Student: What chemical problem does this site on a bacterial toxin pose for an antibody Fv?

Tutor: It mixes hydrophobic side chains with charged and polar groups across strands, helices and loops. A binder has to cover the former without stranding the latter.

Student: The toxin sequence is: MQKKCYFEFNQDKNIALLKEREISFEQVIALIEQDYVLNIQDHPNQGKYPNQKIYVVEIDGYCYLVSCVINEDKVFLKTIIPSRKATKEYIKAKGKKL

The starting Fv is: VH: QVQLVQSGAEVKKPGASVKVSCKASGYTFTSNAIHWVRQAPGQGLEWIGYINPEYGDAYYNQKFKNRVTMTRDTSTSTAYMELSRLRSEDTAVYYCARYVVLPFIGASIFDIWGQGTTLTVSS VL: DIQMTQSPSSLSASVGDRVTITCKASQSLRLTRRNFLNWYQQKPGKAPKLLIYAASRLQSGVPSRFSGSGSGTDFTLTISPVQAEDFATYYCQQSLLVPLTFGAGTKLELK

Co-folded model of the target and the binder:
Amino acid sequence: MQKKCYFEFNQDKNIALLKEREISFEQVIALIEQDYVLNIQDHPNQGKYPNQKIYVVEIDGYCYLVSCVINEDKVFLKTIIPSRKATKEYIKAKGKKL
Amino acid sequence: QVQLVQSGAEVKKPGASVKVSCKASGYTFTSNAIHWVRQAPGQGLEWIGYINPEYGDAYYNQKFKNRVTMTRDTSTSTAYMELSRLRSEDTAVYYCARYVVLPFIGASIFDIWGQGTTLTVSS
Amino acid sequence: DIQMTQSPSSLSASVGDRVTITCKASQSLRLTRRNFLNWYQQKPGKAPKLLIYAASRLQSGVPSRFSGSGSGTDFTLTISPVQAEDFATYYCQQSLLVPLTFGAGTKLELK
């Protein structure tokens, strides 16, 4: 039997994200679990953040970077950041691939 | 055509240093990390580390942390790996490889490898 | 660090045979619905060549006689039918966490 990933997050951070960006970890988790993920990247600063992954997700035509730390079967979600660079890259690339 | 072309074979004595080059062509050099992997004679593959050529930051396998340095020159699209305080057990073929994260799939692969650089460390 | 255990270390086969190579990771390579497990082929004197990525996806240009299966910690590479050009060493590799790690390799020898 294969283990499923379990998502965790800081609830105070989640509340702040809802207030500031109207996006929550629960919304992002639903997207990830339904496989609505555009990419999974390594964190660009591996020296400071080794073994962090970044989910790239789309919400309402805009891309968000969801940083996380993996510990065995648990995925701790750290933050959700809107990304103009990723929106340009993945939204434009999607259109060009058609 | 995308390719990675490495510098030629090296013979070194214990205690010396070696610097291996890996020249990229056929793609935007700064768009992908370059990883280094070695293979001792008759042995398997061992990961050394990588460099992000856009900003020059690198991450090293703890086994090599104090002996390896990775750099790059974006004007020549060339990555470098320098290994110091060489020992006989550093005798191996050293490969560079392009690291790719495939969009939508999220898989991480080494899609293109250099031809390898043979290093012999003998007294 | 994630340890990759590959078996067998070597095997002999005839052209036309079905061979199976296994790879076991010391912890799950599955993140959500994705398995961070690749298979490479290496012929003597050559660099490794990617065969399979994401556990089961065939790289472009790789013959369909190669297939990968498994999830989590247990993975399998199958070659059926084996051809003369398949004499090589095969490595599994995890790409979930640094340091990236390879299995010790499986040498396929043709009889």

How are its variants judged?

Tutor: Structures and outcomes alike are computed, so every effect on binding reflects an interface score rather than a measurement. Numbering is sequential along each chain, and binder residues are labelled heavy or light.

Student: The first step pairs heavy D57E with light Q27G. The old residues only graze target P44 and E72, respectively. What happens?

Tutor: It is inferior by the score, so the start stays. No reliable pose emerges to explain why.

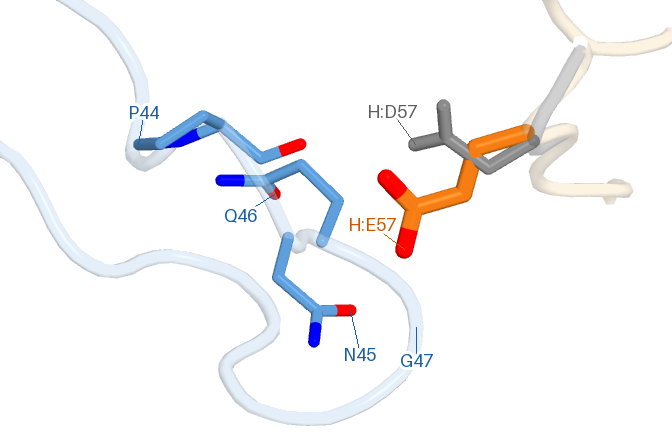
Heavy D57E is overlaid on the earlier pose, with the old side chain gray, the new orange, and target P44 through G47 blue. Each close-up shows one of several predicted models, with close polar atoms joined by dashes; only those that persist from model to model count as bonds in the text.

Student: What about heavy A58T and V101S? The alanine has no steady contact, and the valine brushes target N39 and I40.

Tutor: This is superior by the score and becomes the best design so far. The serine rests against target Q41, the threonine grazes G47, and heavy Y50 gains a hydrogen bond to the Q46 backbone, although contacts with target P50 and I40 are lost. A small polar residue may suit this strand, but neither substitution is isolated.

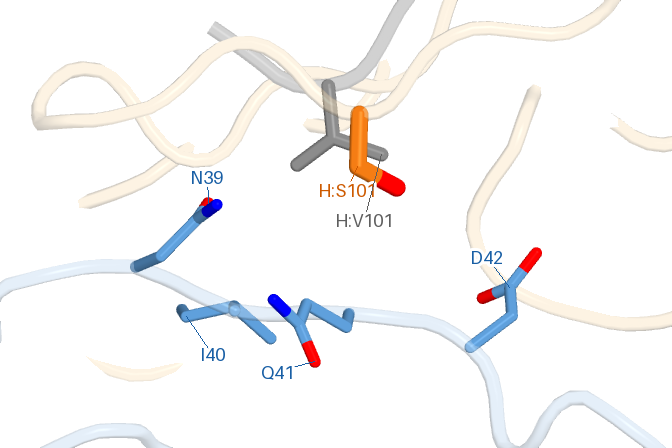
Heavy V101S is shown with target N39 through D42.

Student: And heavy Y59H with P103Q? The tyrosine lies against target Q46 and G47, the proline against Y90.

Tutor: The pair is inferior by the score and is dropped. Its pose is uncertain; the smaller ring or the loss of proline's rigidity could be responsible.

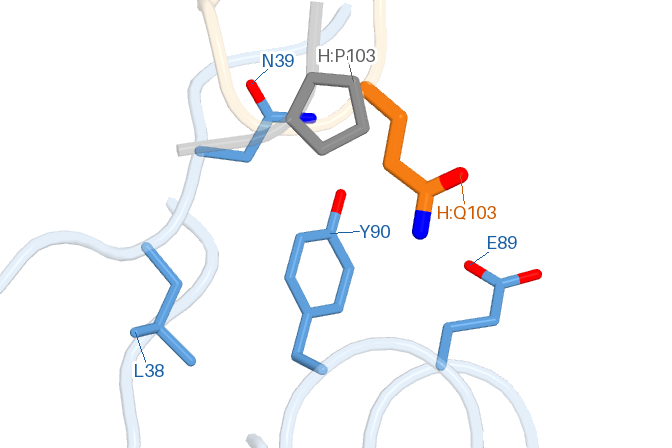
Heavy P103Q appears with target L38, N39, E89 and Y90.

Student: Suppose heavy P103L replaces that proline beside target Y90, while light S95W replaces a serine whose backbone hydrogen-bonds to target K53?

Tutor: That is far inferior by the score, with no dependable pose. Added bulk may distort either loop.

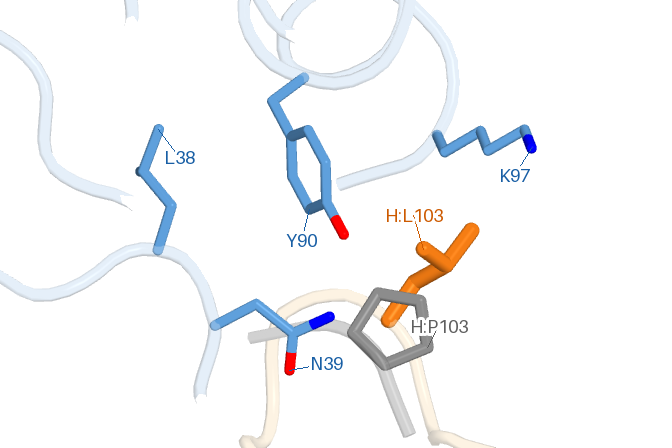
Heavy P103L is drawn with target L38, N39, Y90 and K97.

Student: How do heavy D57Q and light R30V fare? The aspartate touches target N45, and the arginine touches Q2.

Tutor: They are superior by the score, and both carry forward. The glutamine meets target P44 as well as N45, while the valine finds no steady partner. A longer, neutral side chain plausibly fits that target loop, though either substitution could contribute.

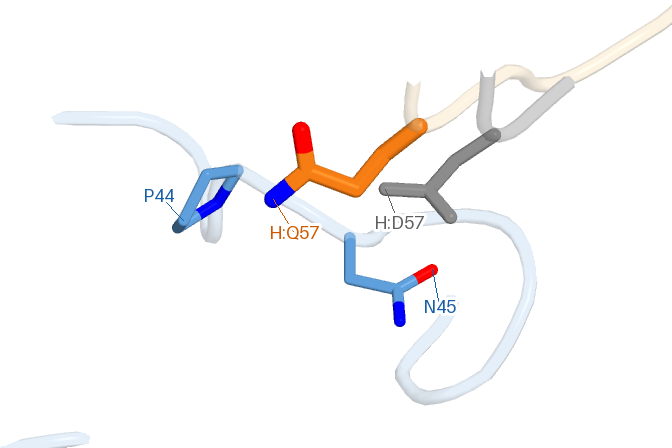
Heavy D57Q is shown with target P44 and N45.

Student: Next come heavy F104S and light S95D. The phenylalanine packs against target L38 and pairs with it backbone to backbone; the serine's backbone bonds to K53.

Tutor: By the score, this is far inferior, and the complex cannot be placed confidently. Losing hydrophobic cover over target L38 may hurt, as may the added charge.

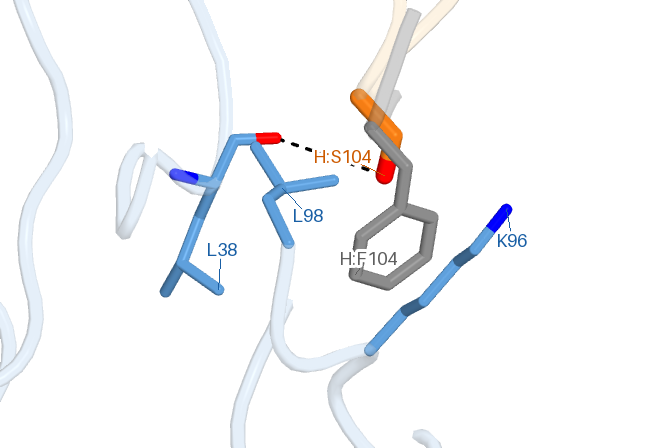
Heavy F104S appears with target L38, K96 and L98.

Student: What of heavy N52M and light V30Q? The asparagine skims target P44, and the valine has no regular contact.

Tutor: The variant is inferior by the score. The methionine meets target Q46, and the glutamine touches K3 and bonds to the M1 backbone. However, the pose shifts, breaking heavy Y50's hydrogen bond to the target P44 backbone and heavy E54's salt bridge with K85. Those losses probably outweigh the gains.

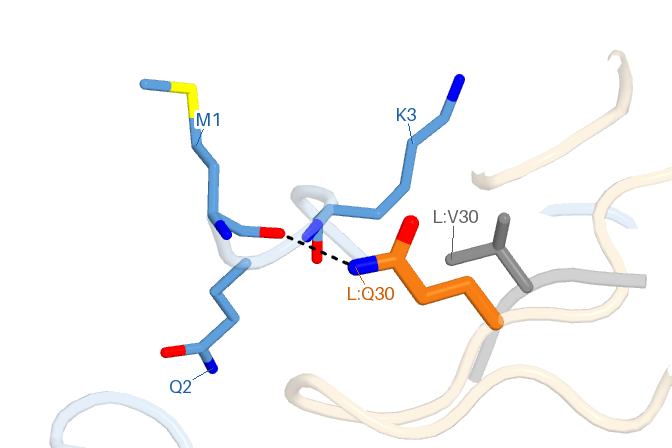
Light V30Q is drawn with target M1, Q2 and K3.

Student: And light V30R with R33Y? The valine still lacks a partner, while the outgoing arginine hydrogen-bonds to the backbone of target E33.

Tutor: This step is superior by the score, giving a new best design so far. The tyrosine keeps that bond and adds packing against target E33 and D35, while the restored arginine only brushes Q2. The ring's broad surface is a likely contributor, but the effects are not separated.

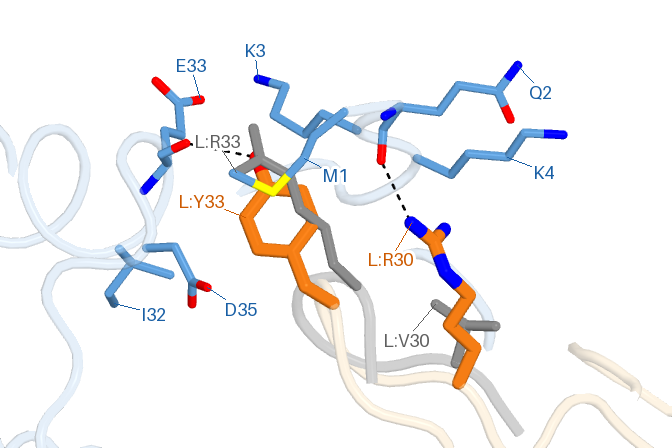
Light R33Y and V30R appear with target Q2, I32, E33 and D35.

Student: Take heavy Q57R and light R30D. The glutamine now rests on target N45, and the arginine grazes Q2.

Tutor: They come out inferior by the score. The new arginine keeps target N45 and the aspartate brushes K3, but heavy Y50 loses its bond to the P44 backbone. Neither new charge forms a salt bridge that might compensate.

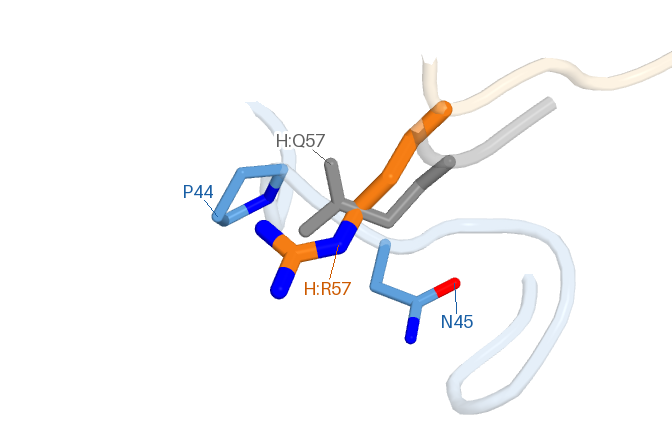
Heavy Q57R is shown with target P44 and N45.

Student: What about heavy F104M with light R34G? The phenylalanine bonds to target L38 and touches L38 and L98; the arginine forms a salt bridge with D35 and lies against I40.

Tutor: The result is far inferior by the score, without a trustworthy pose. Removing an aromatic ring and a charge pair together presumably costs too much.

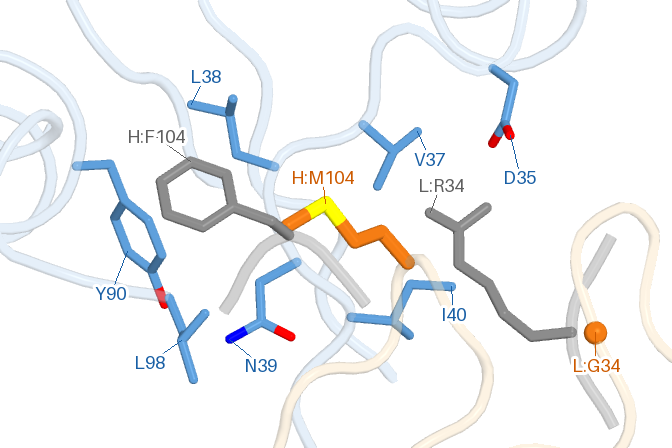
Heavy F104M and light R34G are overlaid on the earlier pose with target D35, L38, I40 and L98.

Student: And heavy F104L, replacing the same ring on target L38 and L98, together with heavy E54D, where glutamate pairs with target K85?

Tutor: It is inferior by the score. Leucine keeps the backbone bond and packing at target L38 but misses L98, and aspartate makes no steady contact. Both replacements may simply lack reach.

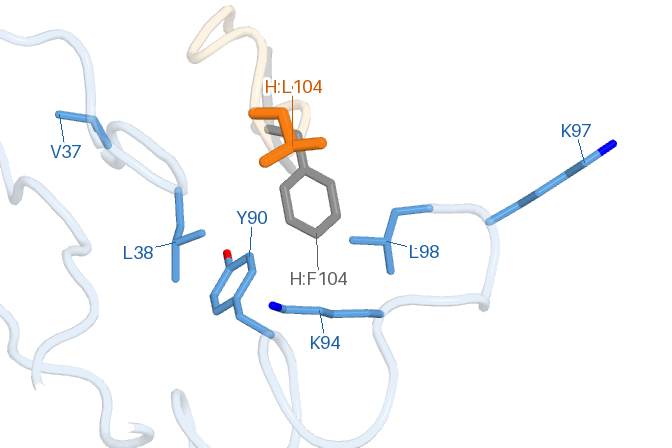
Heavy F104L is drawn with target L38, Y90 and L98.

Student: What does heavy Q57Y do alone, replacing the glutamine against target N45?

Tutor: It is superior by the score and is carried forward. Tyrosine covers both target P44 and N45, probably because a flat aromatic face sits well against a proline ring.

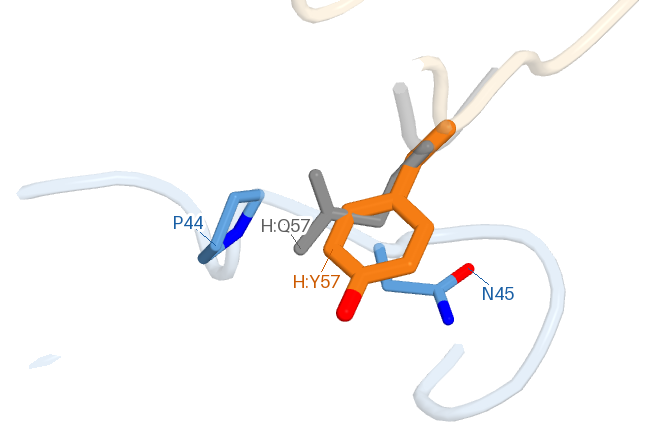
Heavy Q57Y appears with target P44 and N45.

Student: Consider heavy L102G and light Y33N. The leucine skims target N39; the tyrosine bonds to the E33 backbone and lies against E33 and D35.

Tutor: That proves far inferior by the score, and no pose is reliable. Glycine may loosen the heavy loop, while asparagine offers less packing surface.

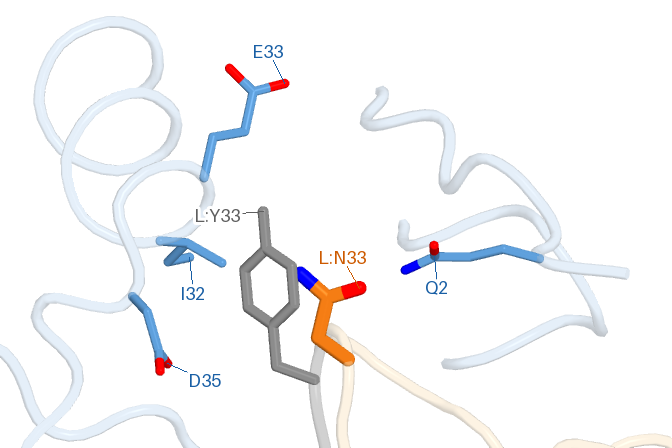
Light Y33N is overlaid on the earlier pose with target I32, E33 and D35.

Student: How about heavy G106I and light F36M? The glycine grazes target N39 and I40, and the phenylalanine presses on I40.

Tutor: By the score, the pair is inferior. Isoleucine reaches target V37, N39 and I40, but methionine loses I40, and heavy Y99 loses its hydrogen bond to D42. Light L31 and T32 also give up some packing, so the new bulk may displace its neighbours.

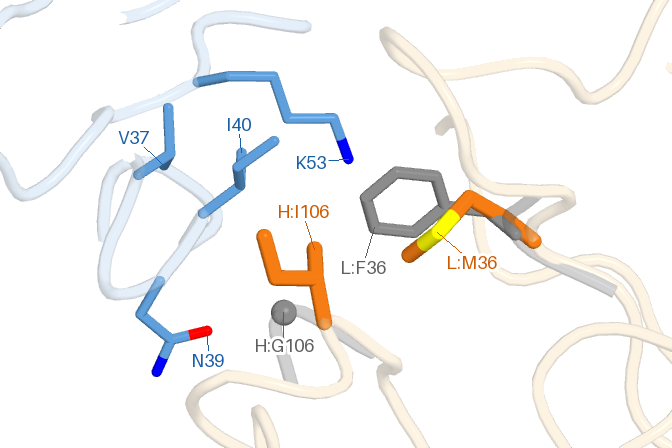
Heavy G106I and light F36M are shown with target V37, N39, I40 and K53.

Student: And light R30Q with S95Y? The arginine rests on target Q2, and the serine's backbone bonds to K53.

Tutor: This variant is inferior by the score. Glutamine hydrogen-bonds to target Q2 and tyrosine keeps the K53 bond, but heavy S101 lets go of N39 and Q41, and light L31 of I40. The cost seems to arise indirectly, along that target strand.

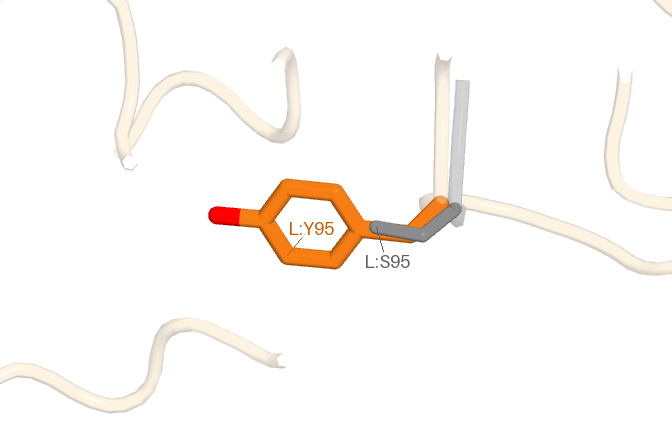
Light S95Y is shown with no target residue near enough to draw.

Student: What does heavy Y57T do alone, replacing the ring on target P44 and N45?

Tutor: It is far inferior by the score. Threonine touches target N45 and hydrogen-bonds to the P44 backbone, but no longer packs against the proline. The new bond apparently cannot replace aromatic coverage.

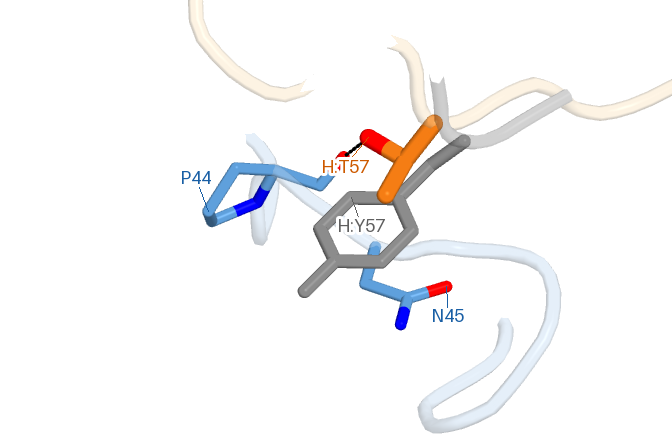
Heavy Y57T appears with target P44 and N45.

Student: Which design ranks highest overall?

Tutor: The one carrying heavy D57Y, A58T and V101S with light R33Y. It is far superior to the start by the score, and its interface is confidently predicted.

Its sequence is: VH: QVQLVQSGAEVKKPGASVKVSCKASGYTFTSNAIHWVRQAPGQGLEWIGYINPEYGYTYYNQKFKNRVTMTRDTSTSTAYMELSRLRSEDTAVYYCARYVSLPFIGASIFDIWGQGTTLTVSS VL: DIQMTQSPSSLSASVGDRVTITCKASQSLRLTYRNFLNWYQQKPGKAPKLLIYAASRLQSGVPSRFSGSGSGTDFTLTISPVQAEDFATYYCQQSLLVPLTFGAGTKLELK

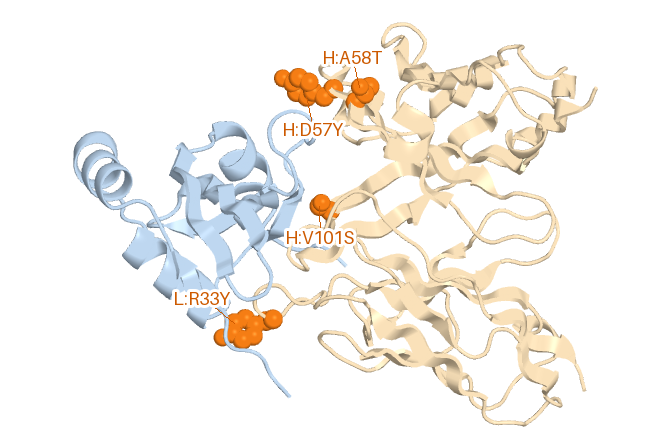
The whole final complex shows the target pale blue, the binder pale orange, and side chains differing from the start as orange spheres.

Student: So what does this target want from a binder?

Tutor: The predictions most clearly favor tyrosine at heavy 57, against target P44 and N45, the only position varied alone. Paired substitutions suggest serine at heavy 101 beside target Q41, proline at heavy 103 on Y90, phenylalanines at heavy 104 on L38 and light 36 on I40, and tyrosine at light 33 over E33 and D35. They also favor charges that reach a partner: light R34 to target D35, and possibly heavy E54 to K85. Heavy Y50 and Y99 supply modelled hydrogen bonds and light L31 hydrophobic packing, though none is varied.

The predictions argue against shrinking those aromatic residues, introducing glycine into contacting loops, or adding bulk or charge at light 95. They also caution against gaining a local contact at the expense of established hydrogen bonds elsewhere.